The target is a phage gp6-like head-tail connector protein from Bacillales.

Target sequence: MNSDIITDELLEEFKDRMKISHSAEDESLKKLLFESYEELQDMCGEFSLETSVTGKGLVMERSRYVYNDATEFFEANFKTALMRLGFKNYLATRGISDGGEEV

Starting nanobody, numbered sequentially along its chain: QVQLQESGGGLVQAGGSLRLSCAASGSDISTSINGWYRQAPGKQRELVAAILPAGDLFYANSVKGRFTISRDNAANTVYLQMNSLKPEDTAVYYCNVLEVPSYTTFREYWGQGTQVTVSS

Structure prediction before any mutation:
């Protein structure tokens, strides 16, 4: 498992959203974020955490759901965002410009 | 067999309006991603607008506020209302239906395209 993909900056952003102010869970949180990244790429196709605003947001939301023992609700609650991520990947694989939107 | 019938293209003066229609048969568009794309000579095809099954919308930055995508599920038809047209909107416009069995797999159907020409 390559934890270098999950930067300290991303971890701190996630901890800030979760209102976690300690470092006791840092390694397990990095592992959780990486597992979310891998799962979302399996579901929606490959994307970069550095350039995909939608993909990054979904990684953090899936990680929040898993952290709070709510994993079974994630896909249903984010179905539209997941389809949006998959649609953007479709456009890229066909060489179709998406009009420059990243949200 | 899925068929897409496009209509509504043509020649219009800058500032004018056109409404494109894409009637689909052989596929239920209410469960698909439906979109309009355009391609000018020598340029990359680009997304103009799309509507997802749940109704979420995409617009290219260059058309936001001027174009509106909509669909009539009962008529199985997708529309593109194009207002405040500019010469840079000149392109062949393509209707597209994407059947979505998964988030990574799309079965795509394309119309043959309709020319939109905006004169200055």

All structures and binding effects described here are computed predictions, not measurements.

## Step 1: Two aromatics in CDR3

What does p.Leu98Phe/p.Glu108Tyr do to the starting nanobody, our first reference? Its Leu98 rests on target Phe87 and Tyr90, while its Glu108 hydrogen-bonds to Tyr90 and forms a salt bridge with Arg94.

Predicted affinity falls sharply, and both replacements are dropped. No reliable pose emerges, so crowding at 98 and the missing charge at 108 are only plausible causes.

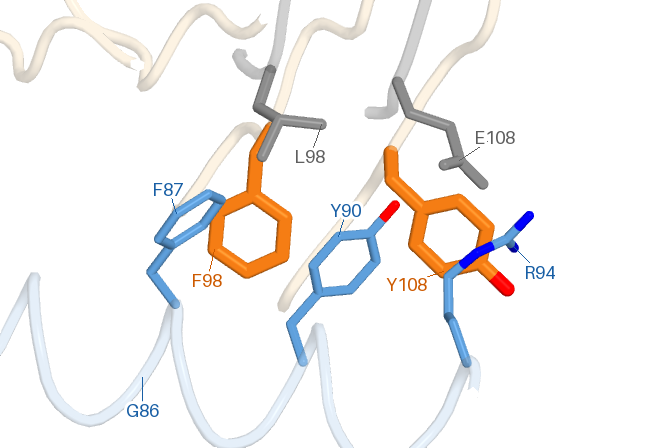
The p.Leu98Phe/p.Glu108Tyr replacements by target Phe87, Tyr90 and Arg94, with old side chains gray, new ones orange and target residues blue. In every panel, a dashed line is a polar contact in that particular model; some don't hold up in repeat predictions, and the text doesn't count them.

## Step 2: Two alanines

How does the binder take p.Asp56Ala/p.Leu98Ala? Asp56 touches target Thr80 and pairs with Arg84, and Leu98 covers target Phe87 and Tyr90.

The design ranks worse and is set aside. Its placement is uncertain, but alanine probably supplies neither the charge nor the hydrophobic reach of the old residues.

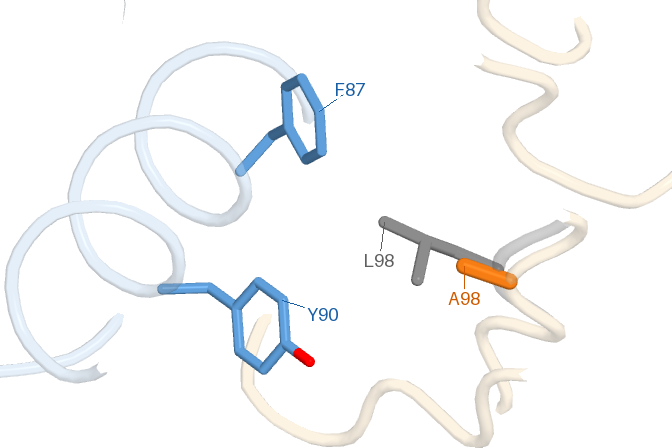
The p.Leu98Ala replacement beside target Phe87 and Tyr90.

## Step 3: Smaller CDR3 side chains

What follows from p.Tyr103Pro/p.Phe106Thr/p.Glu108Thr? Binder Tyr103 sits in a target pocket of Met43, Cys44, Glu75, Leu82 and Met83, hydrogen-bonding to Glu75. Phe106 lies against target Gly86 and Tyr90, and Glu108 engages target Tyr90 and Arg94.

This is expected to be a weaker binder, so the reference stays. Pro103 reaches only target Met43, Cys44 and Gly45. Thr106 just grazes Tyr90, and Thr108 keeps the hydrogen bond without the salt bridge. The smaller residues likely give up too much contact.

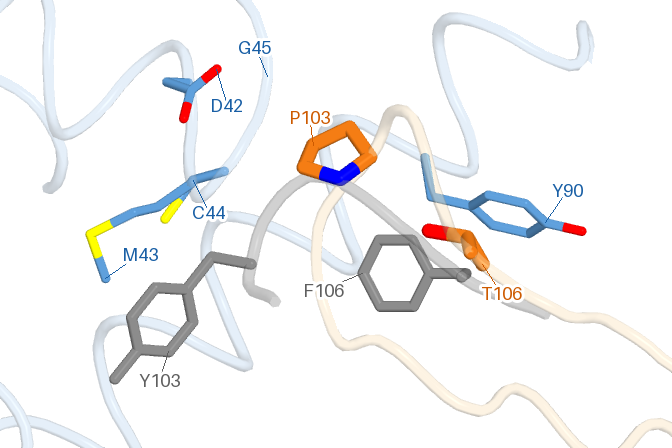
The p.Tyr103Pro/p.Phe106Thr replacements near target Met43, Cys44 and Tyr90, with the old binder overlaid on the new pose.

## Step 4: Moving a hydroxyl

Does p.Val100Ser/p.Tyr103Phe/p.Phe106Tyr matter? Binder Val100 brushes target Met83, Tyr103 fills the pocket, and Phe106 meets target Gly86 and Tyr90.

The ranking hardly moves, and nothing is kept. Ser100 has no lasting contact, while Tyr106 hydrogen-bonds to the target's Phe87 backbone. Phe103 loses the Glu75 hydrogen bond but adds target Lys79 and a backbone bond to Met43, suggesting that the ring matters more than its hydroxyl.

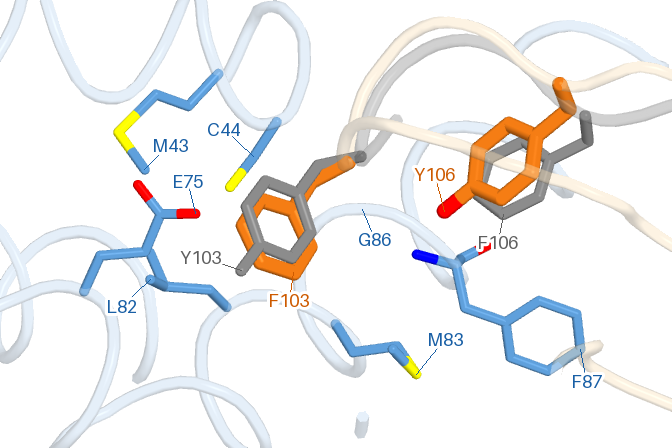
The p.Tyr103Phe/p.Phe106Tyr replacements with target Met43, Glu75, Met83 and Phe87.

## Step 5: Around target Met83

What about p.Ile33Val/p.Leu52Trp/p.Tyr103Phe? All three original binder residues touch target Met83, and Ile33 also meets Phe87.

The combination is computed to be unfavorable and is discarded. Phe103 stays in the pocket, but Val33 retains only target Phe87, and Trp52 turns to target Phe87 and Val103. Thinner coverage of Met83 may contribute.

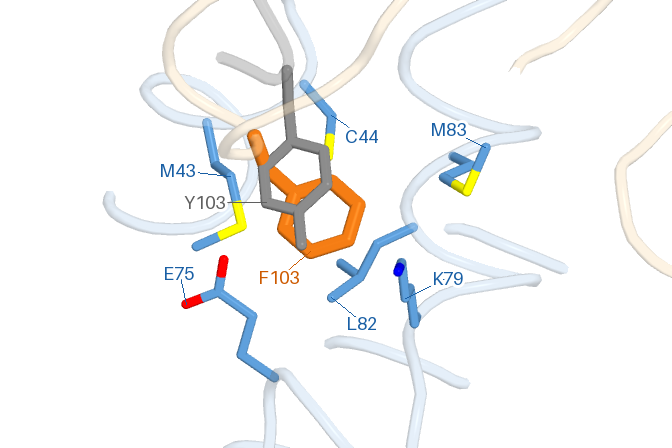
The p.Tyr103Phe replacement among target Met43, Glu75, Lys79, Leu82 and Met83.

## Step 6: Tyrosines and a leucine

How does p.Phe58Tyr/p.Leu98Tyr/p.Tyr103Leu fare? Binder Phe58 leans on target Arg84 and Phe87, Leu98 on Phe87 and Tyr90, and Tyr103 occupies the pocket.

Predicted affinity falls, leaving the reference in place. Tyr58 shifts to target Glu102, Tyr98 keeps only Tyr90, and Leu103 keeps only Met43. Reduced packing on Phe87 and in the pocket is the likely cost.

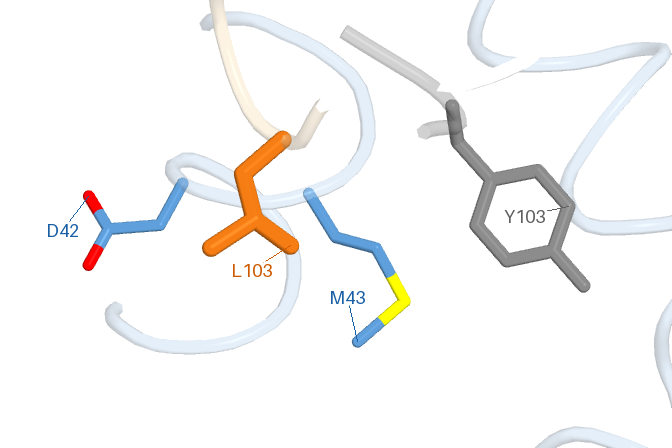
The p.Tyr103Leu replacement by target Asp42 and Met43, with the old binder overlaid on the new pose.

## Step 7: An amide at 58

What comes of p.Phe58Asn/p.Tyr103Phe/p.Phe106Tyr? These binder rings contact, respectively, target Arg84 and Phe87, the pocket, and target Gly86 and Tyr90.

The result ranks about level and is not adopted. Asn58 hydrogen-bonds to target Arg84, Tyr106 bonds to the Gly86 and Phe87 backbone, and Phe103 fills the pocket. The new polar contacts may offset the lost ring at 58.

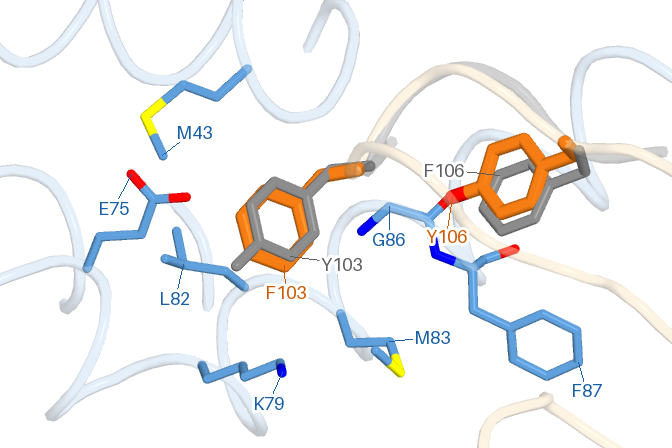
The p.Tyr103Phe/p.Phe106Tyr replacements near target Met43, Met83, Gly86 and Phe87.

## Step 8: Three CDR3 neighbors

How does the loop respond to p.Tyr103Phe/p.Thr104Phe/p.Thr105Ile? Binder Tyr103 is in the pocket, Thr104 touches target Met43 and Cys44, and Thr105 has no consistent partner.

Predicted affinity rises, and this design becomes the reference. Phe103 remains in the pocket, Phe104 lies along target Asp42, Met43 and Cys44 with a backbone hydrogen bond to Met43, and Ile105 still lacks a partner. Better seating of the loop may explain the gain, though no single replacement can claim it.

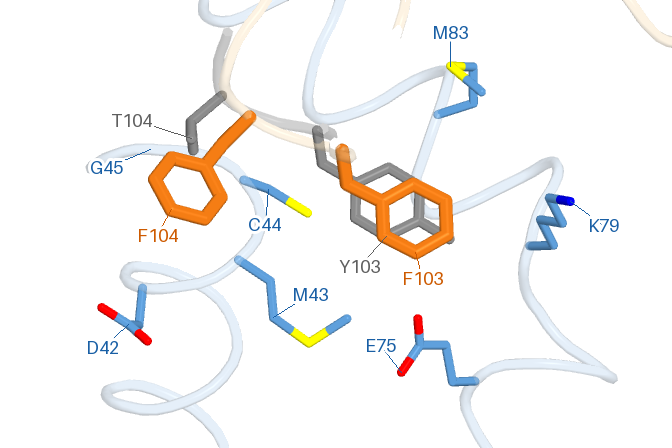
The p.Tyr103Phe/p.Thr104Phe replacements against target Asp42, Met43, Cys44 and Glu75.

## Step 9: Larger residues at 52 and 104

Does p.Leu52Trp/p.Phe104Tyr shift the balance? Binder Leu52 now touches target Met83 and Arg84, while Phe104 runs along target Asp42 to Cys44.

Predicted affinity is essentially unchanged, and the reference stands. Tyr104 enters the pocket and hydrogen-bonds to target Glu75, and Trp52 covers Met83 and Phe87. Binder Ala50 and Phe58 both lose Phe87, so gains and losses may cancel.

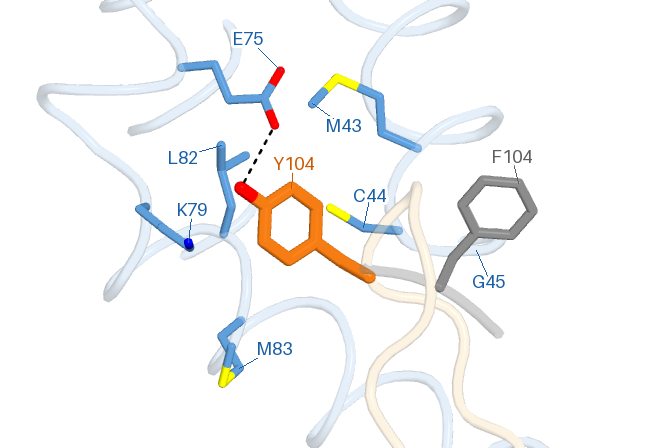
The p.Phe104Tyr replacement among target Met43, Glu75, Lys79 and Met83.

## Step 10: Positions 101 and 102

What happens with p.Pro101Tyr/p.Ser102Gly? Neither original binder residue makes a lasting contact with the target.

The pair is computed to be strongly favorable and joins the reference. Direct contacts don't explain this, since Tyr101 finds no steady partner and Gly102 only skims target Met83. The loop may instead settle differently: binder Phe103 gains target Cys44, Ile105 gains Phe87, and Phe104 moves its packing to Gly45.

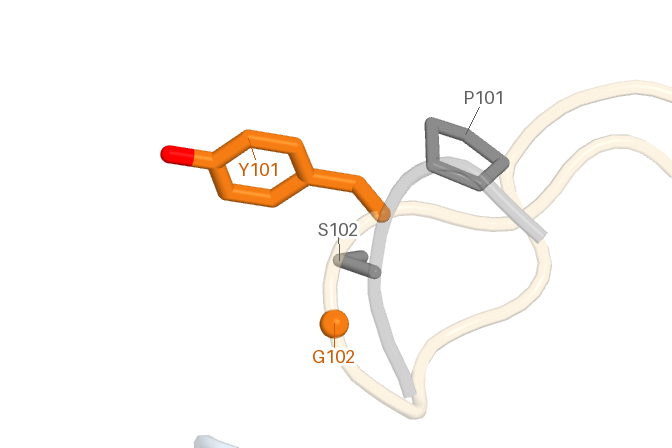
The p.Pro101Tyr/p.Ser102Gly replacements, with no target residue near enough to draw.

## Step 11: Different hydrophobic shapes

Is the interface sensitive to p.Phe58Met/p.Leu98Ile? Binder Phe58 contacts target Arg84, Phe87 and Glu101, and Leu98 contacts Phe87 and Tyr90.

The design ranks worse and is dropped. Met58 trades target Glu101 for Lys88, and Ile98 keeps the same partners. However, binder Phe104 loses its backbone bond to Met43 and Ile105 leaves Phe87, so the new shapes may disturb CDR3.

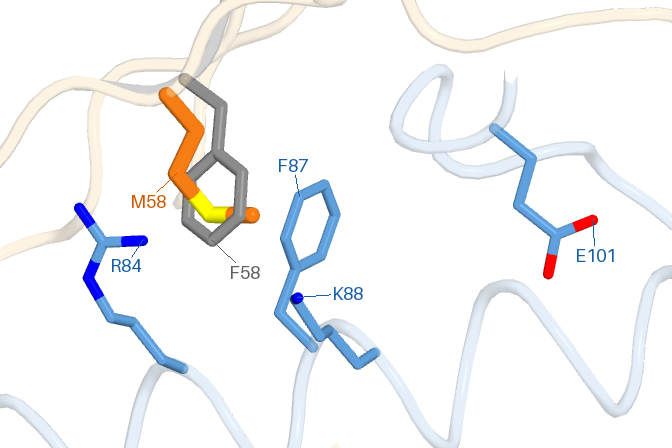
The p.Phe58Met replacement beside target Arg84, Phe87, Lys88 and Glu101.

## Step 12: A proline and a glycine

What is the effect of p.Pro53Val/p.Gly102Tyr? Binder Pro53 rests on target Met83, which Gly102 only brushes.

The outcome is computed to be neutral, and neither replacement is kept. Val53 nearly loses Met83, while Tyr102 reaches target Met43 and hydrogen-bonds to Glu75, perhaps compensating. Glycine at 102 thus seems dispensable for the gain in step 10.

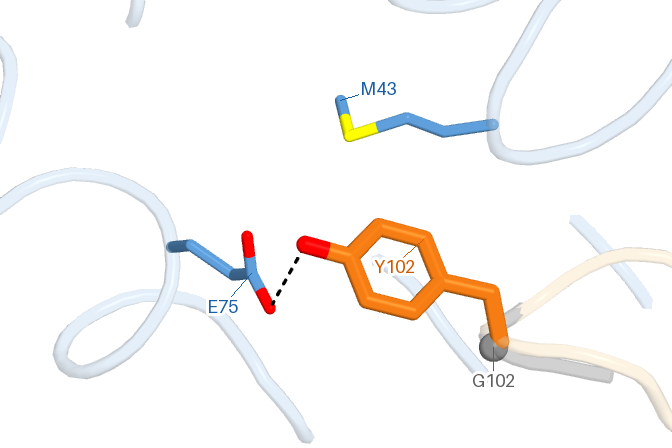
The p.Gly102Tyr replacement next to target Met43 and Glu75.

## Step 13: Along CDR2

Where does p.Asp56Glu/p.Phe58Trp/p.Tyr59Phe lead? Binder Asp56 pairs with target Arg84, Phe58 touches Arg84, Phe87 and Glu101, and Tyr59 grazes Glu101.

It ranks alongside the reference, which stays. Glu56 preserves the salt bridge, Trp58 hydrogen-bonds to the target backbone at Asp98 and Glu101, and Phe59 forms a backbone bond with Glu101. Repulsion between Glu56 and target Glu102, plus a lost bond from binder Asn61 to target Gly100, may offset these additions.

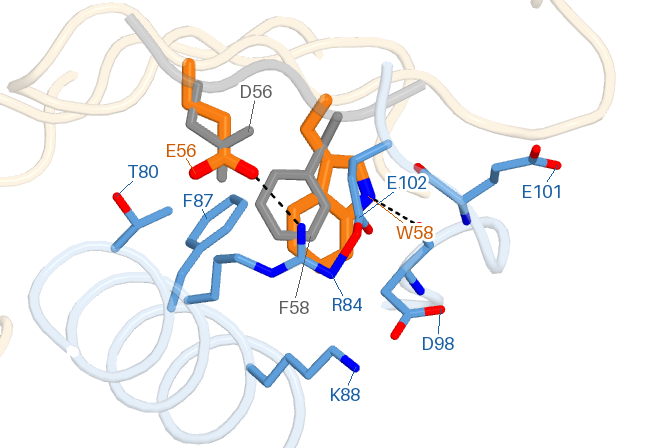
The p.Asp56Glu/p.Phe58Trp replacements with target Arg84, Phe87, Asp98, Glu101 and Glu102.

## Step 14: One larger, one smaller

How does p.Tyr59Trp/p.Glu108Ala compare? Binder Tyr59 lightly touches target Glu101, whereas Glu108 bonds with target Tyr90 and Arg94.

A weaker binder is expected, so the pair is left behind. Trp59 has no stable contact, and Ala108 scarcely reaches Tyr90. Losing the carboxylate is a likely cause, although the salt bridge from binder Asp56 to target Arg84 also disappears.

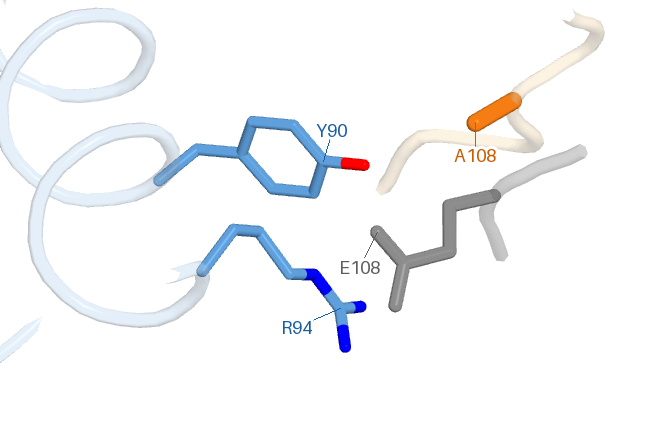
The p.Glu108Ala replacement facing target Tyr90 and Arg94.

## Step 15: Aromatics in two loops

What does p.Phe58Tyr/p.Tyr59Trp/p.Ile105Phe bring? Binder Phe58 meets target Arg84, Phe87 and Glu101, Tyr59 skims Glu101, and Ile105 sits on Phe87 and Tyr90.

Predicted affinity falls steeply, and the reference is retained. Tyr58 keeps Arg84 and Phe87, Trp59 holds nothing steadily, and Phe105 ends up grazing target Asp42 and Met43. Binder Phe104 now reaches target Gly86 and Asn89, suggesting a costly rearrangement of CDR3.

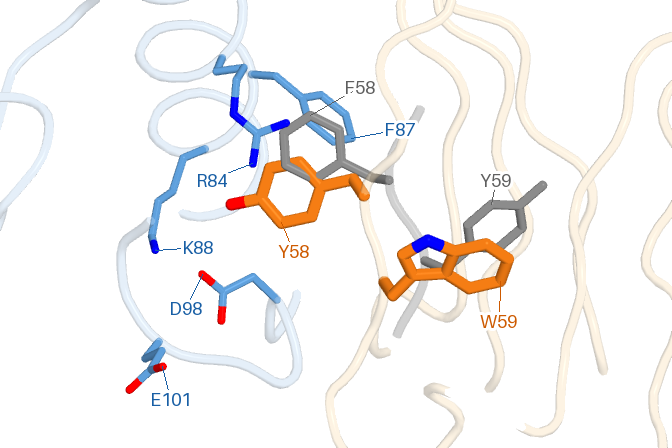
The p.Phe58Tyr/p.Tyr59Trp replacements near target Arg84, Phe87 and Glu101.

## Step 16: Around target Phe87

How do the larger side chains of p.Ile33Trp/p.Phe58Tyr fare? Binder Ile33 touches target Met83 and Phe87, and Phe58 touches Arg84, Phe87 and Glu101.

They are computed to be unfavorable and are not kept. Trp33 retains both partners, but Tyr58 only brushes target Arg84, Lys88 and Asp98. Binder Leu52 and Val100 come away from Met83, possibly because tryptophan crowds its neighbors.

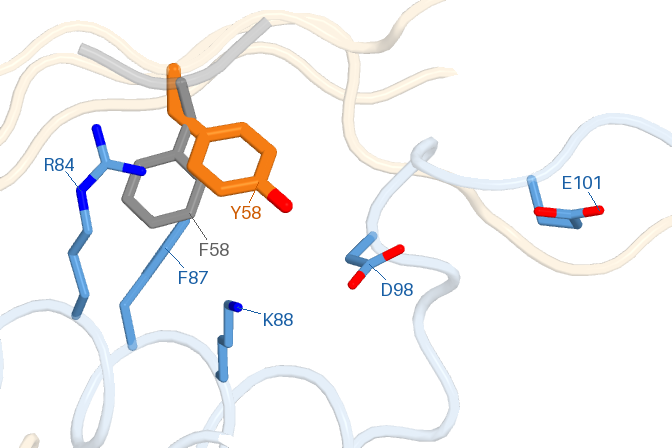
The p.Phe58Tyr replacement by target Arg84, Phe87, Lys88 and Asp98.

## Step 17: Tryptophan at 103

What changes with p.Leu57Ala/p.Phe58Tyr/p.Phe103Trp? Binder Leu57 grazes target Arg84, Phe58 spans Arg84, Phe87 and Glu101, and Phe103 fills the pocket.

This design ranks worse, so the reference holds. Ala57 has no steady partner, Tyr58 hydrogen-bonds to Arg84 but leaves Phe87 and Glu101, and Trp103 stays in the pocket without touching target Glu75. Lost packing at either 58 or 103 could be responsible.

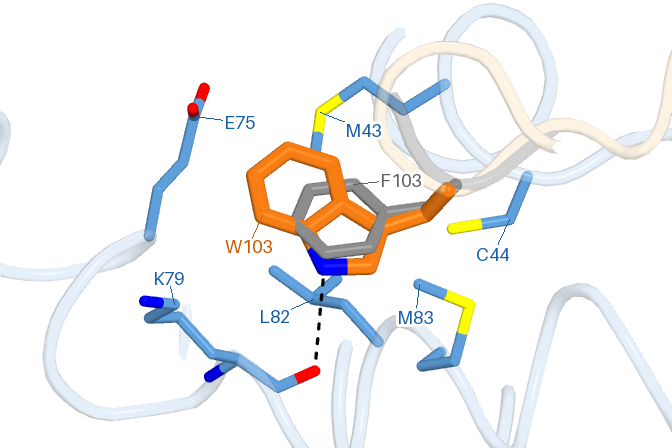
The p.Phe103Trp replacement among target Met43, Glu75, Lys79, Leu82 and Met83.

## Step 18: A hydroxyl and a charge

Does p.Phe103Tyr/p.Phe104Lys make a difference? Binder Phe103 occupies the pocket, while Phe104 touches target Gly45 and bonds to the Met43 backbone.

Predicted affinity stays about the same, and the pair is not adopted. Tyr103 regains the hydrogen bond to target Glu75. Lys104 lies along target Asp42 to Cys44 and bonds to the Asp42 backbone, which suggests that 104 needs no ring.

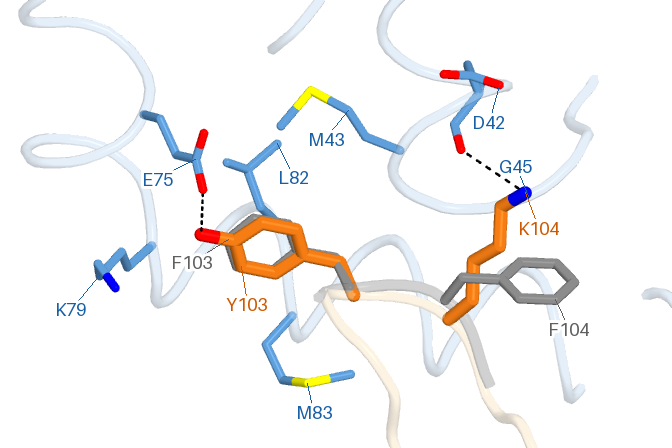
The p.Phe103Tyr/p.Phe104Lys replacements with target Asp42, Met43, Gly45 and Glu75.

## What this target wants

The best design is the reference from step 10, carrying p.Pro101Tyr/p.Ser102Gly/p.Tyr103Phe/p.Thr104Phe/p.Thr105Ile. It is expected to be a much stronger binder than the starting nanobody, and its interface is modelled with confidence.

Final sequence: QVQLQESGGGLVQAGGSLRLSCAASGSDISTSINGWYRQAPGKQRELVAAILPAGDLFYANSVKGRFTISRDNAANTVYLQMNSLKPEDTAVYYCNVLEVYGFFIFREYWGQGTQVTVSS

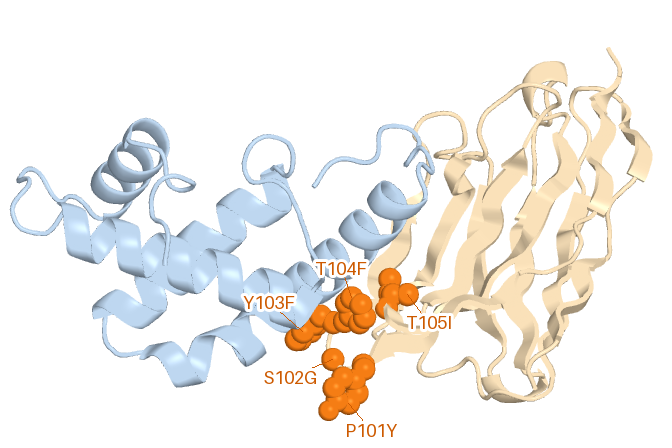
The whole final complex, with the target pale blue, the binder pale orange and side chains that differ from the start as orange spheres.

The predictions favor phenylalanine or tyrosine at binder position 103, filling the pocket around target Met43, Leu82 and Met83. They also favor hydrophobic cover over target Met83, Phe87 and Tyr90, supplied by binder Ile33, Leu52, Phe58, Leu98 and Ile105. Acidic side chains at 56 and 108 pair with target Arg84 and Arg94, while the framework hydrogen-bonds to the target's backbone between Gly95 and Gly100. The largest predicted gain comes from changing binder positions 101 and 102 together, probably through loop shape.

The predictions argue against replacing Leu98, removing the charge at 108, placing tyrosine at 58, or putting proline, leucine or tryptophan at 103. Every design with one of these ranks worse, although each also carries other replacements, so the individual blame remains an inference.